Substitutions in a nanobody against a DUF2187 domain-containing protein

Target, a DUF2187 domain-containing protein from Loigolactobacillus: MAQSNHTAPEENEQSRRFTAGDQVQITKEQGIPDCIGTITKKYVNSALVKLEAGGKITPKIMEEINGRYVVSYRHLQKVQSEPENA

Starting nanobody, numbered sequentially along the chain: DVQLVESGGGLVQPGGSLRLSCAASESLTSSDAMAWYRQGPGEQRELVAVIFGSDITFYADSVKGRFTISRDNAKNMVYLLMSNLRPEDTAVYYCNRLDTTPWGQGTQVTVSS

This is the structural model for those sequences.
Amino acid sequence: MAQSNHTAPEENEQSRRFTAGDQVQITKEQGIPDCIGTITKKYVNSALVKLEAGGKITPKIMEEINGRYVVSYRHLQKVQSEPENA
Amino acid sequence: DVQLVESGGGLVQPGGSLRLSCAASESLTSSDAMAWYRQGPGEQRELVAVIFGSDITFYADSVKGRFTISRDNAKNMVYLLMSNLRPEDTAVYYCNRLDTTPWGQGTQVTVSS
Repeated sequence: MAQSNHTAPEENEQSRRFTAGDQVQITKEQGIPDCIGTITKKYVNSALVKLEAGGKITPKIMEEINGRYVVSYRHLQKVQSEPENA
Repeated sequence: DVQLVESGGGLVQPGGSLRLSCAASESLTSSDAMAWYRQGPGEQRELVAVIFGSDITFYADSVKGRFTISRDNAKNMVYLLMSNLRPEDTAVYYCNRLDTTPWGQGTQVTVSS
């Protein structure tokens, strides 16, 4: 096994699921309601997400966090293709 | 252009505590989200804690319950109180706005027996 015995396995696997620019669903994150946003920056175990206004994200919340929040990868899911029956 | 200077690092034993300080060169507004980051040897800089506005905070899972971020806008200070330190907390710690500002020199924290 050449050159494989010391990786940061947790953050590599979780971080690899996402790329900056991805649209994501946020669920179960402390401090904000469930919402959608776009990843702008990745950290080892979390991402900075620019949130979309609307729904449960009120203008007051948006103002307090200046439109962005930090979210652990375990609370993110990539937005899948949206099925449309129209 | 705000300048941020980190201090308060040092060598501590596992289980110990430190308080890091971040001094800002000019007033911070309540809309500035302030953050602590850390970078261990050979690793990417990791976001550790954020304080948004007056009270909204985020903590990385690895530090929840052990670290507390706070701010004192009257003194232009941001703090990171670190408790129950572990060897994996060893890193250079940096303060920054969550928005981009230049990185300071950081302050070294080493947790070792």

All structures and binding changes here are computed predictions, unconfirmed by measurement.

1. Problem: Does V50I+D99N turn this nanobody into a better or a worse binder? Solution: A far worse one, by prediction. In the starting design, which is the first baseline, V50 in CDR2 grazes target V70, and D99 in CDR3 forms a salt bridge with target R68. The mutant has no reliably modelled binding position. Losing the negative charge may be responsible, but so may the bulkier isoleucine.

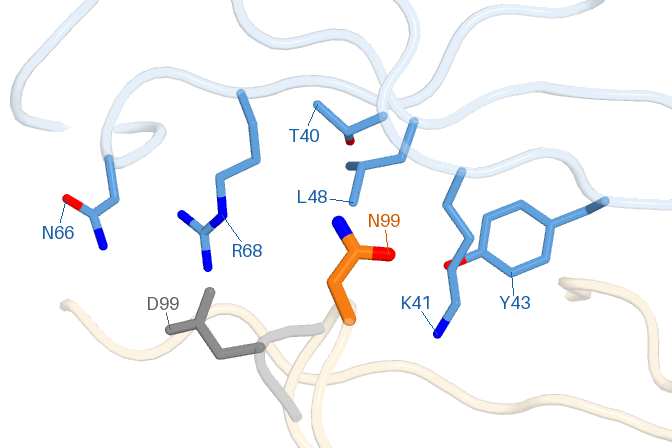
D99N near target K41, Y43 and R68, with the old side chain gray, the new one orange and target residues blue. These views use one predicted model apiece and draw its polar contacts as dashes; only those that persist from model to model count as bonds in the text.

2. Problem: How does S31T+F52Y rate as a modification? Solution: Most likely neutral for predicted binding, so the baseline stays. In CDR1, S31 brushes target N66 and R68, while T31 brushes target E63 and N66. In CDR2, Y52 keeps phenylalanine's packing against target I65 and Y69 and adds a hydrogen bond to the backbone of target V70. Binder F58 and L98 lose some packing, which may offset that bond.

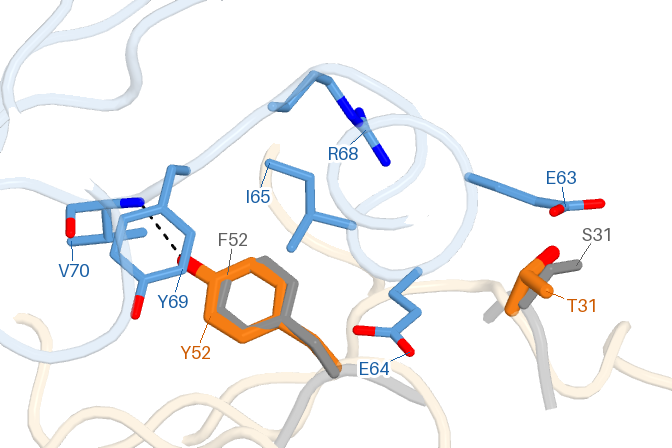
S31T+F52Y with target E63, I65, Y69 and V70.

3. Problem: What happens to affinity when F58W+L98A is introduced? Solution: Predicted affinity falls steeply. Baseline F58 in CDR2 rests against target S46, V70 and V71, and L98 in CDR3 against target L48, R68 and V70. The mutant cannot be placed with confidence. Tryptophan may crowd this largely nonpolar strand surface, or alanine may leave it uncovered.

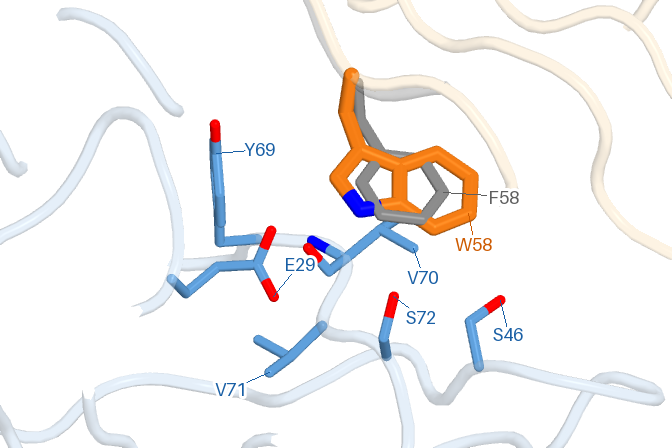
F58W beside target S46, V70 and V71.

4. Problem: Does S31D+I56R push affinity up or down? Solution: Far down, in the prediction. S31 has only glancing contacts, while I56 in CDR2 lies against target E64 and Y69. Both positions become charged, and no dependable complex emerges, so the contacts cannot say whether one substitution or the combination is responsible.

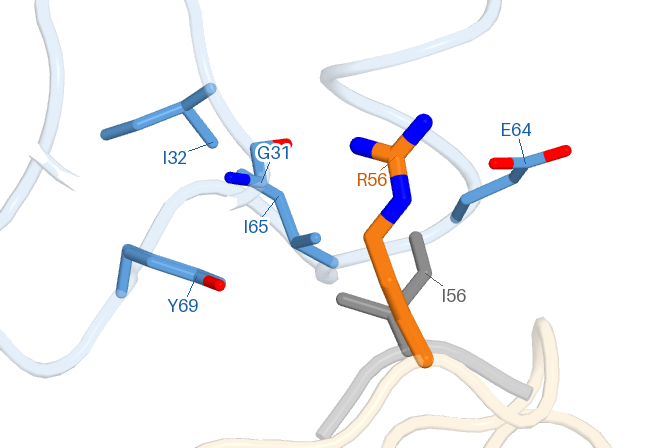
I56R among target G31, E64, I65 and Y69.

5. Problem: Would S31G+S54G make the nanobody worse or better at binding? Solution: Better, as computed, and this mutant becomes the baseline. G31 gives up serine's faint contacts with target N66 and R68, while position 54 in CDR2, previously without a steady partner, now skims target E64. Elsewhere, binder I56 gains packing with target I65 and binder D61 with target R74, while L98 loses its packing with target R68. Glycine's flexibility may let the loops settle differently, though neither substitution is tested alone.

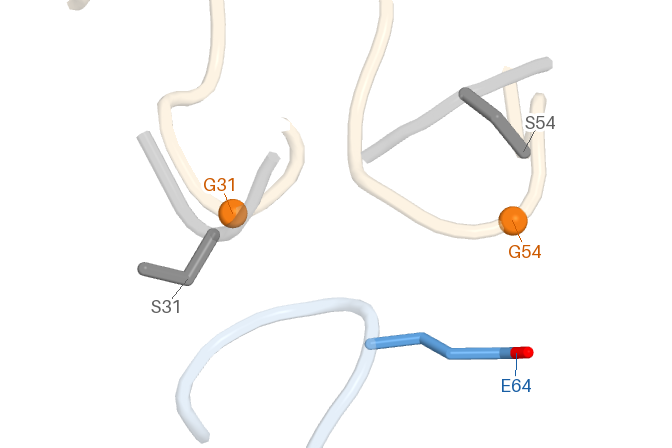
S31G+S54G shown with target E64.

6. Problem: What does S30D+A33N do to binding? Solution: It greatly weakens predicted binding. In CDR1, S30 has no lasting target contact and A33 only just reaches target R68. The mutant finds no convincing fit. Position 33 may have little room for asparagine, but such sparse contacts do not explain the loss.

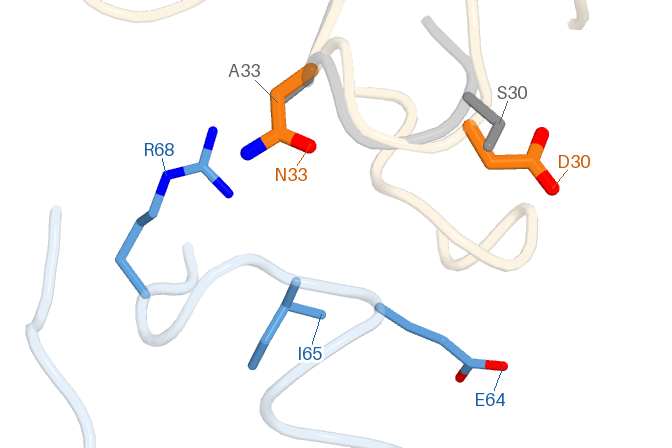
S30D+A33N with target E64, I65 and R68.

7. Problem: Is the nanobody a better or a worse binder with I56F+D99G? Solution: A much worse binder is predicted. In the current baseline, I56 nestles against target I65 and Y69, and D99 lies against target K41. The mutant's placement is uncertain. A rigid ring may not fit where isoleucine does, and glycine removes an acidic side chain from a basic neighbourhood.

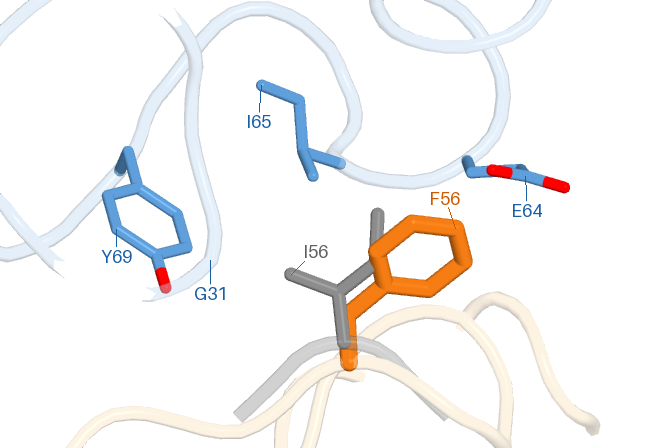
I56F near target E64, I65 and Y69.

8. Problem: How should G54N+F58Y be rated for binding? Solution: Most likely very harmful, the prediction says. G54 lightly touches target E64, and F58 sits against target E29, S46, V70 and V71. No trustworthy complex is modelled for the mutant. Even an added hydroxyl could be awkward at 58, or asparagine could disfavor a loop shape that glycine allows.

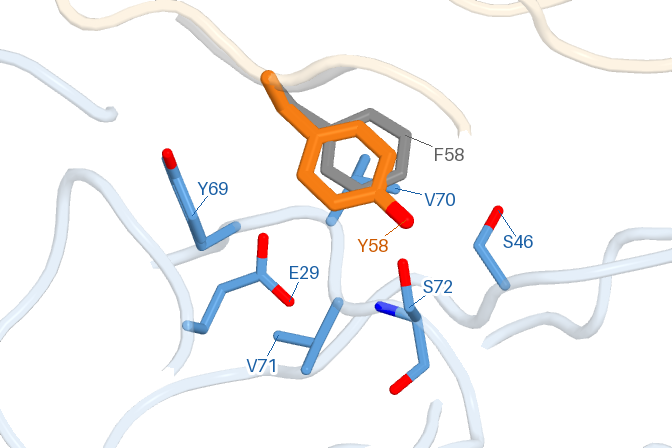
F58Y beside target E29, S46, V70 and V71.

9. Problem: What becomes of affinity with F52M+G54E? Solution: Computed affinity drops sharply. F52 presses against target I65, R68 and Y69, and G54 lies next to target E64. With the mutant's position unresolved, two causes are plausible: methionine lacks the flat aromatic face, and glutamate brings a negative charge close to another.

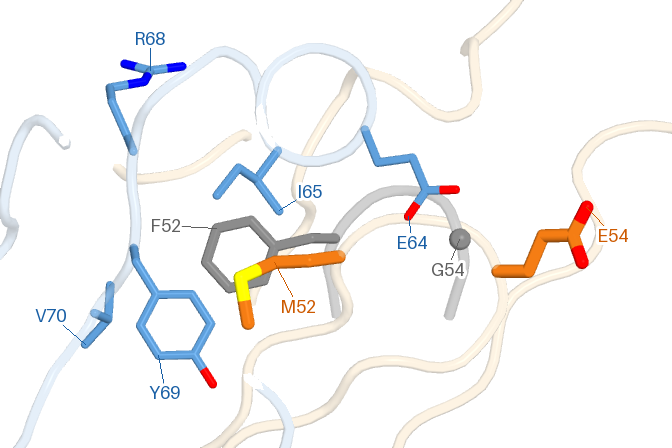
F52M+G54E with target E64, I65, R68 and Y69.

10. Problem: Which way does F58T+Y59Q move affinity? Solution: Down, as modelled. Where F58 packs against the target, the smaller T58 merely grazes target E29, Y69 and V70. Position 59 has no steady contact before or after. Binder T57 also loses its backbone hydrogen bond to target Y69, and the packing that I56 and D61 gained in mutant 5 disappears. Removal of the ring at 58 is the likelier cause, though it is not isolated.

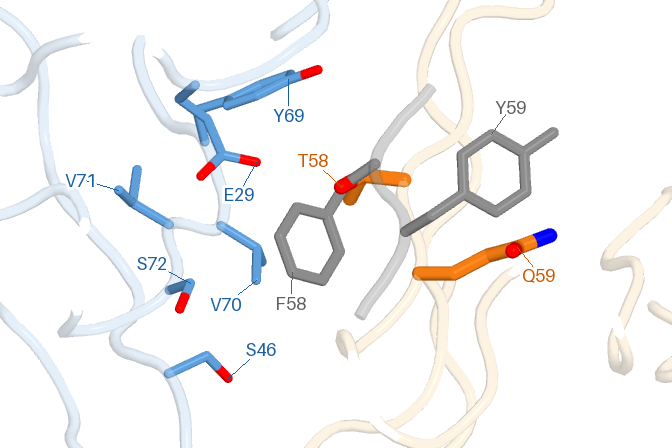
F58T+Y59Q with target E29, S46, Y69 and V70.

11. Problem: Hypothetically, would A33G+F52R worsen or improve binding? Solution: It is expected to worsen it greatly. A33 makes slight contact with target R68, and F52 covers target I65, R68 and Y69. The mutant has no credible docked arrangement. Arginine would replace a nonpolar ring with a positive charge beside target R68, a probable mismatch, although glycine may contribute too.

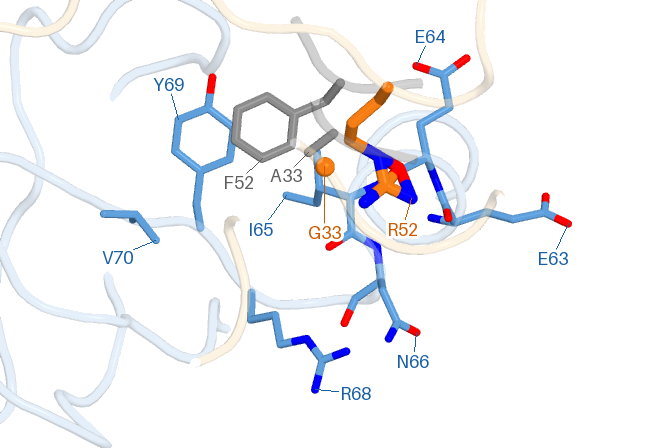
A33G+F52R near target I65, R68 and Y69.

12. Problem: What effect does A33W+G53R have on binding? Solution: It severely weakens modelled binding. A33 sits at the edge of target R68, and G53 in CDR2 shares a backbone-to-backbone hydrogen bond with target E64. Two tiny residues become very large, and the complex is no longer predicted reliably. Crowding at either site is a reasonable guess.

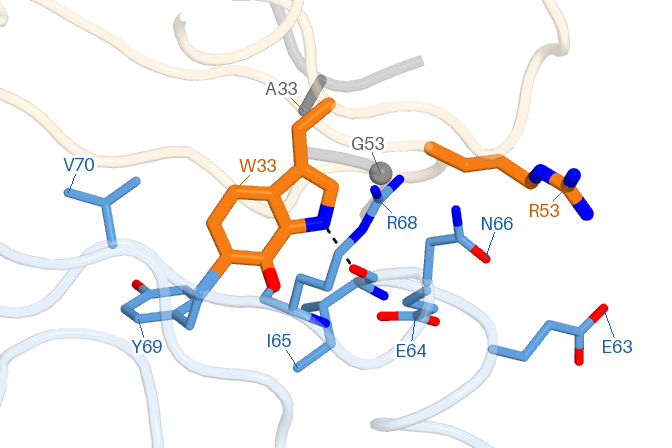
A33W+G53R with target E64, I65, N66 and R68.

13. Problem: Does F52N+D99E yield a better or a worse binder? Solution: A far worse one, computationally. The baseline sets F52 against target I65, R68 and Y69 and D99 against target K41, whereas the mutant has no clear placement. Glutamate keeps the charge with a longer reach, so the small, polar asparagine is the more drastic change and perhaps the costlier.

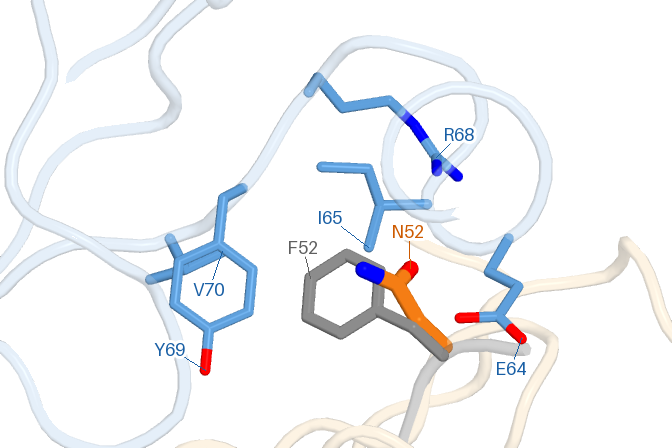
F52N beside target I65, R68 and Y69.

14. Problem: How does A33G+F58M rate as a change to binding? Solution: Very harmful, going by the prediction. Glycine deletes the methyl group near target R68, and methionine replaces the ring lying on target E29, S46, V70 and V71. New contacts cannot be assigned with confidence. Hydrophobicity alone may not suffice at 58, but A33G also appears in mutant 11 and could be damaging itself.

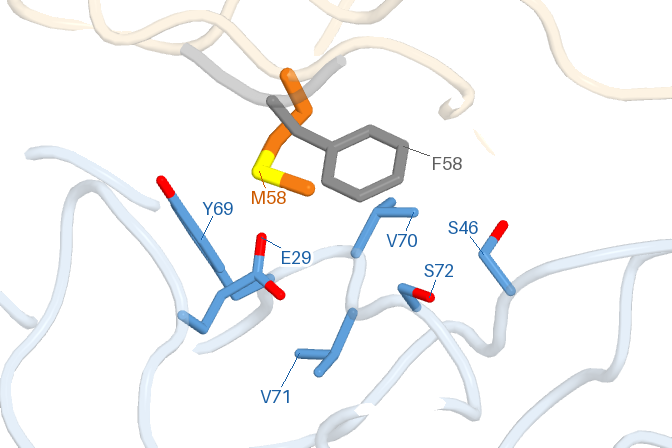
F58M among target E29, S46, V70 and V71.

15. Problem: How does affinity respond to F52L+Y59F? Solution: Predicted affinity falls a long way. Y59 has no stable target partner, whereas F52 engages target I65, R68 and Y69. The mutant's binding position is left in doubt. Branched leucine may be a poor substitute for a flat ring, though an indirect effect from position 59 remains possible.

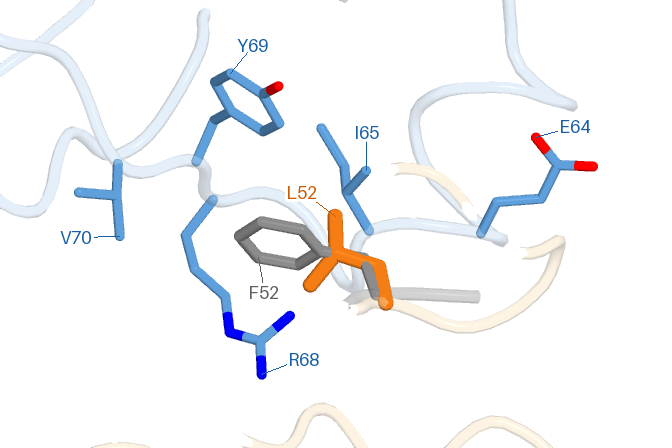
F52L near target I65, R68 and Y69.

16. Problem: Does F52W+Y59E send affinity up or down? Solution: Steeply down, as computed. Tryptophan keeps an aromatic side chain at the position facing target I65 and Y69, yet no well-defined complex results. Its double ring may be too large, or the new charge at 59, a position without steady target contact, may unsettle the binder.

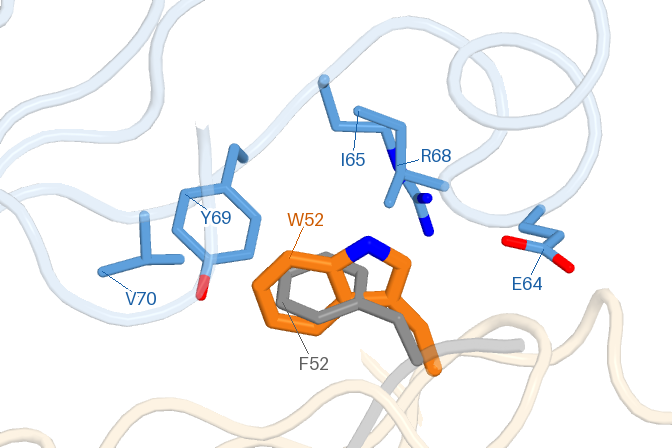
F52W with target I65, Y69 and V70.

17. Problem: Would F52Y+I56R leave the nanobody worse or better at binding? Solution: Better, by prediction, and the mutant becomes the baseline. Y52 retains packing with target I65 and Y69 and hydrogen-bonds to the backbone of target V70. Where I56 offered nonpolar contact with target I65 and Y69, R56 forms a salt bridge with target E64 and a hydrogen bond to the backbone of target G31. Target R68 regains packing with L98 and a salt bridge with D99, while binder T57, F58 and D61 give up some contacts. Since F52Y belongs to a neutral pair in mutant 2, arginine's long reach to these polar partners may matter. Yet I56R fares badly alongside S31D in mutant 4, so the surrounding sequence appears to count.

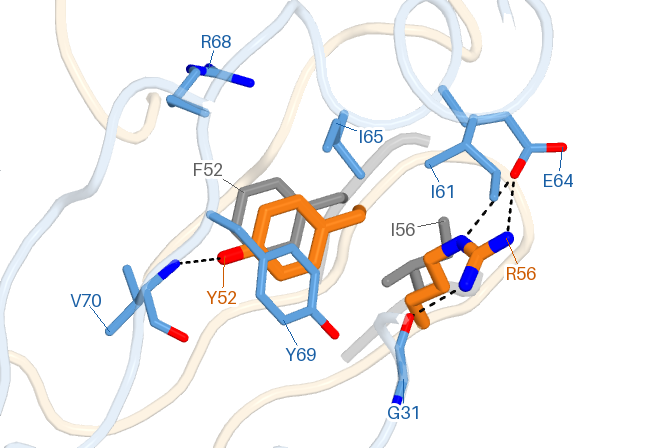
F52Y+I56R with target G31, E64, I65, Y69 and V70.

18. Problem: What does G53Q+D55G do to binding? Solution: It greatly strengthens predicted binding, and both substitutions join the baseline. Q53 only brushes target E64, losing glycine's backbone hydrogen bond, and position 55 has no steady contact in either form. Elsewhere, R56 gains packing with target G31 and D99 a salt bridge with target K41, while L98 loses packing with target R68. The substituted residues' own contacts do not explain the gain. A reshaped CDR2, or less negative charge near target E64, might.

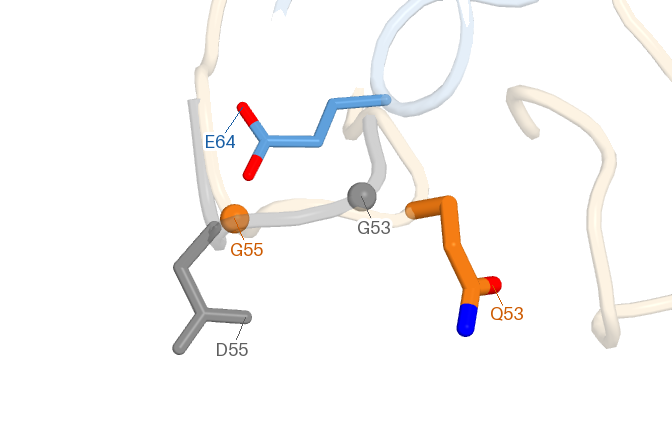
G53Q+D55G shown with target E64.

The best design overall carries S31G+F52Y+G53Q+S54G+D55G+I56R. It is predicted to bind far better than the starting nanobody, with a confidently modelled interface.

Final sequence: DVQLVESGGGLVQPGGSLRLSCAASESLTSGDAMAWYRQGPGEQRELVAVIYQGGRTFYADSVKGRFTISRDNAKNMVYLLMSNLRPEDTAVYYCNRLDTTPWGQGTQVTVSS

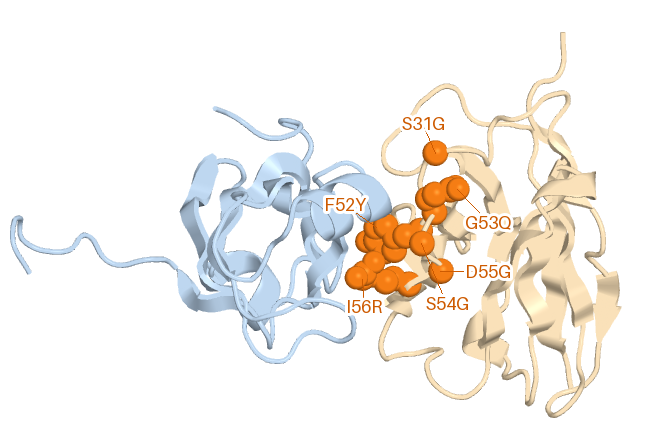
The whole final complex, with the target pale blue, the binder pale orange and side chains that differ from the start as orange spheres.

What does this target want from a binder? The predictions favor nonpolar cover for its strands and neighbouring helix: phenylalanine or tyrosine at binder position 52 against target I65 and Y69, phenylalanine at 58 against target S46 and V70, and leucine at 98 against target L48 and V70. Around that core they favor complementary charges, with binder R56 meeting target E64 and binder D99 meeting target K41 and R68. The framework contributes through positions that are never varied: E46 against target V44, L47 against target Y43 and V70, and D61 paired with target R74.

The predictions also favor glycine at binder positions 31, 54 and 55, together with glutamine at 53, possibly for loop shape. They disfavor every mutant that replaces binder A33, F58, L98 or D99, or puts anything other than phenylalanine or tyrosine at 52. Those are the changes to avoid, with the caution that each is seen only alongside a second substitution.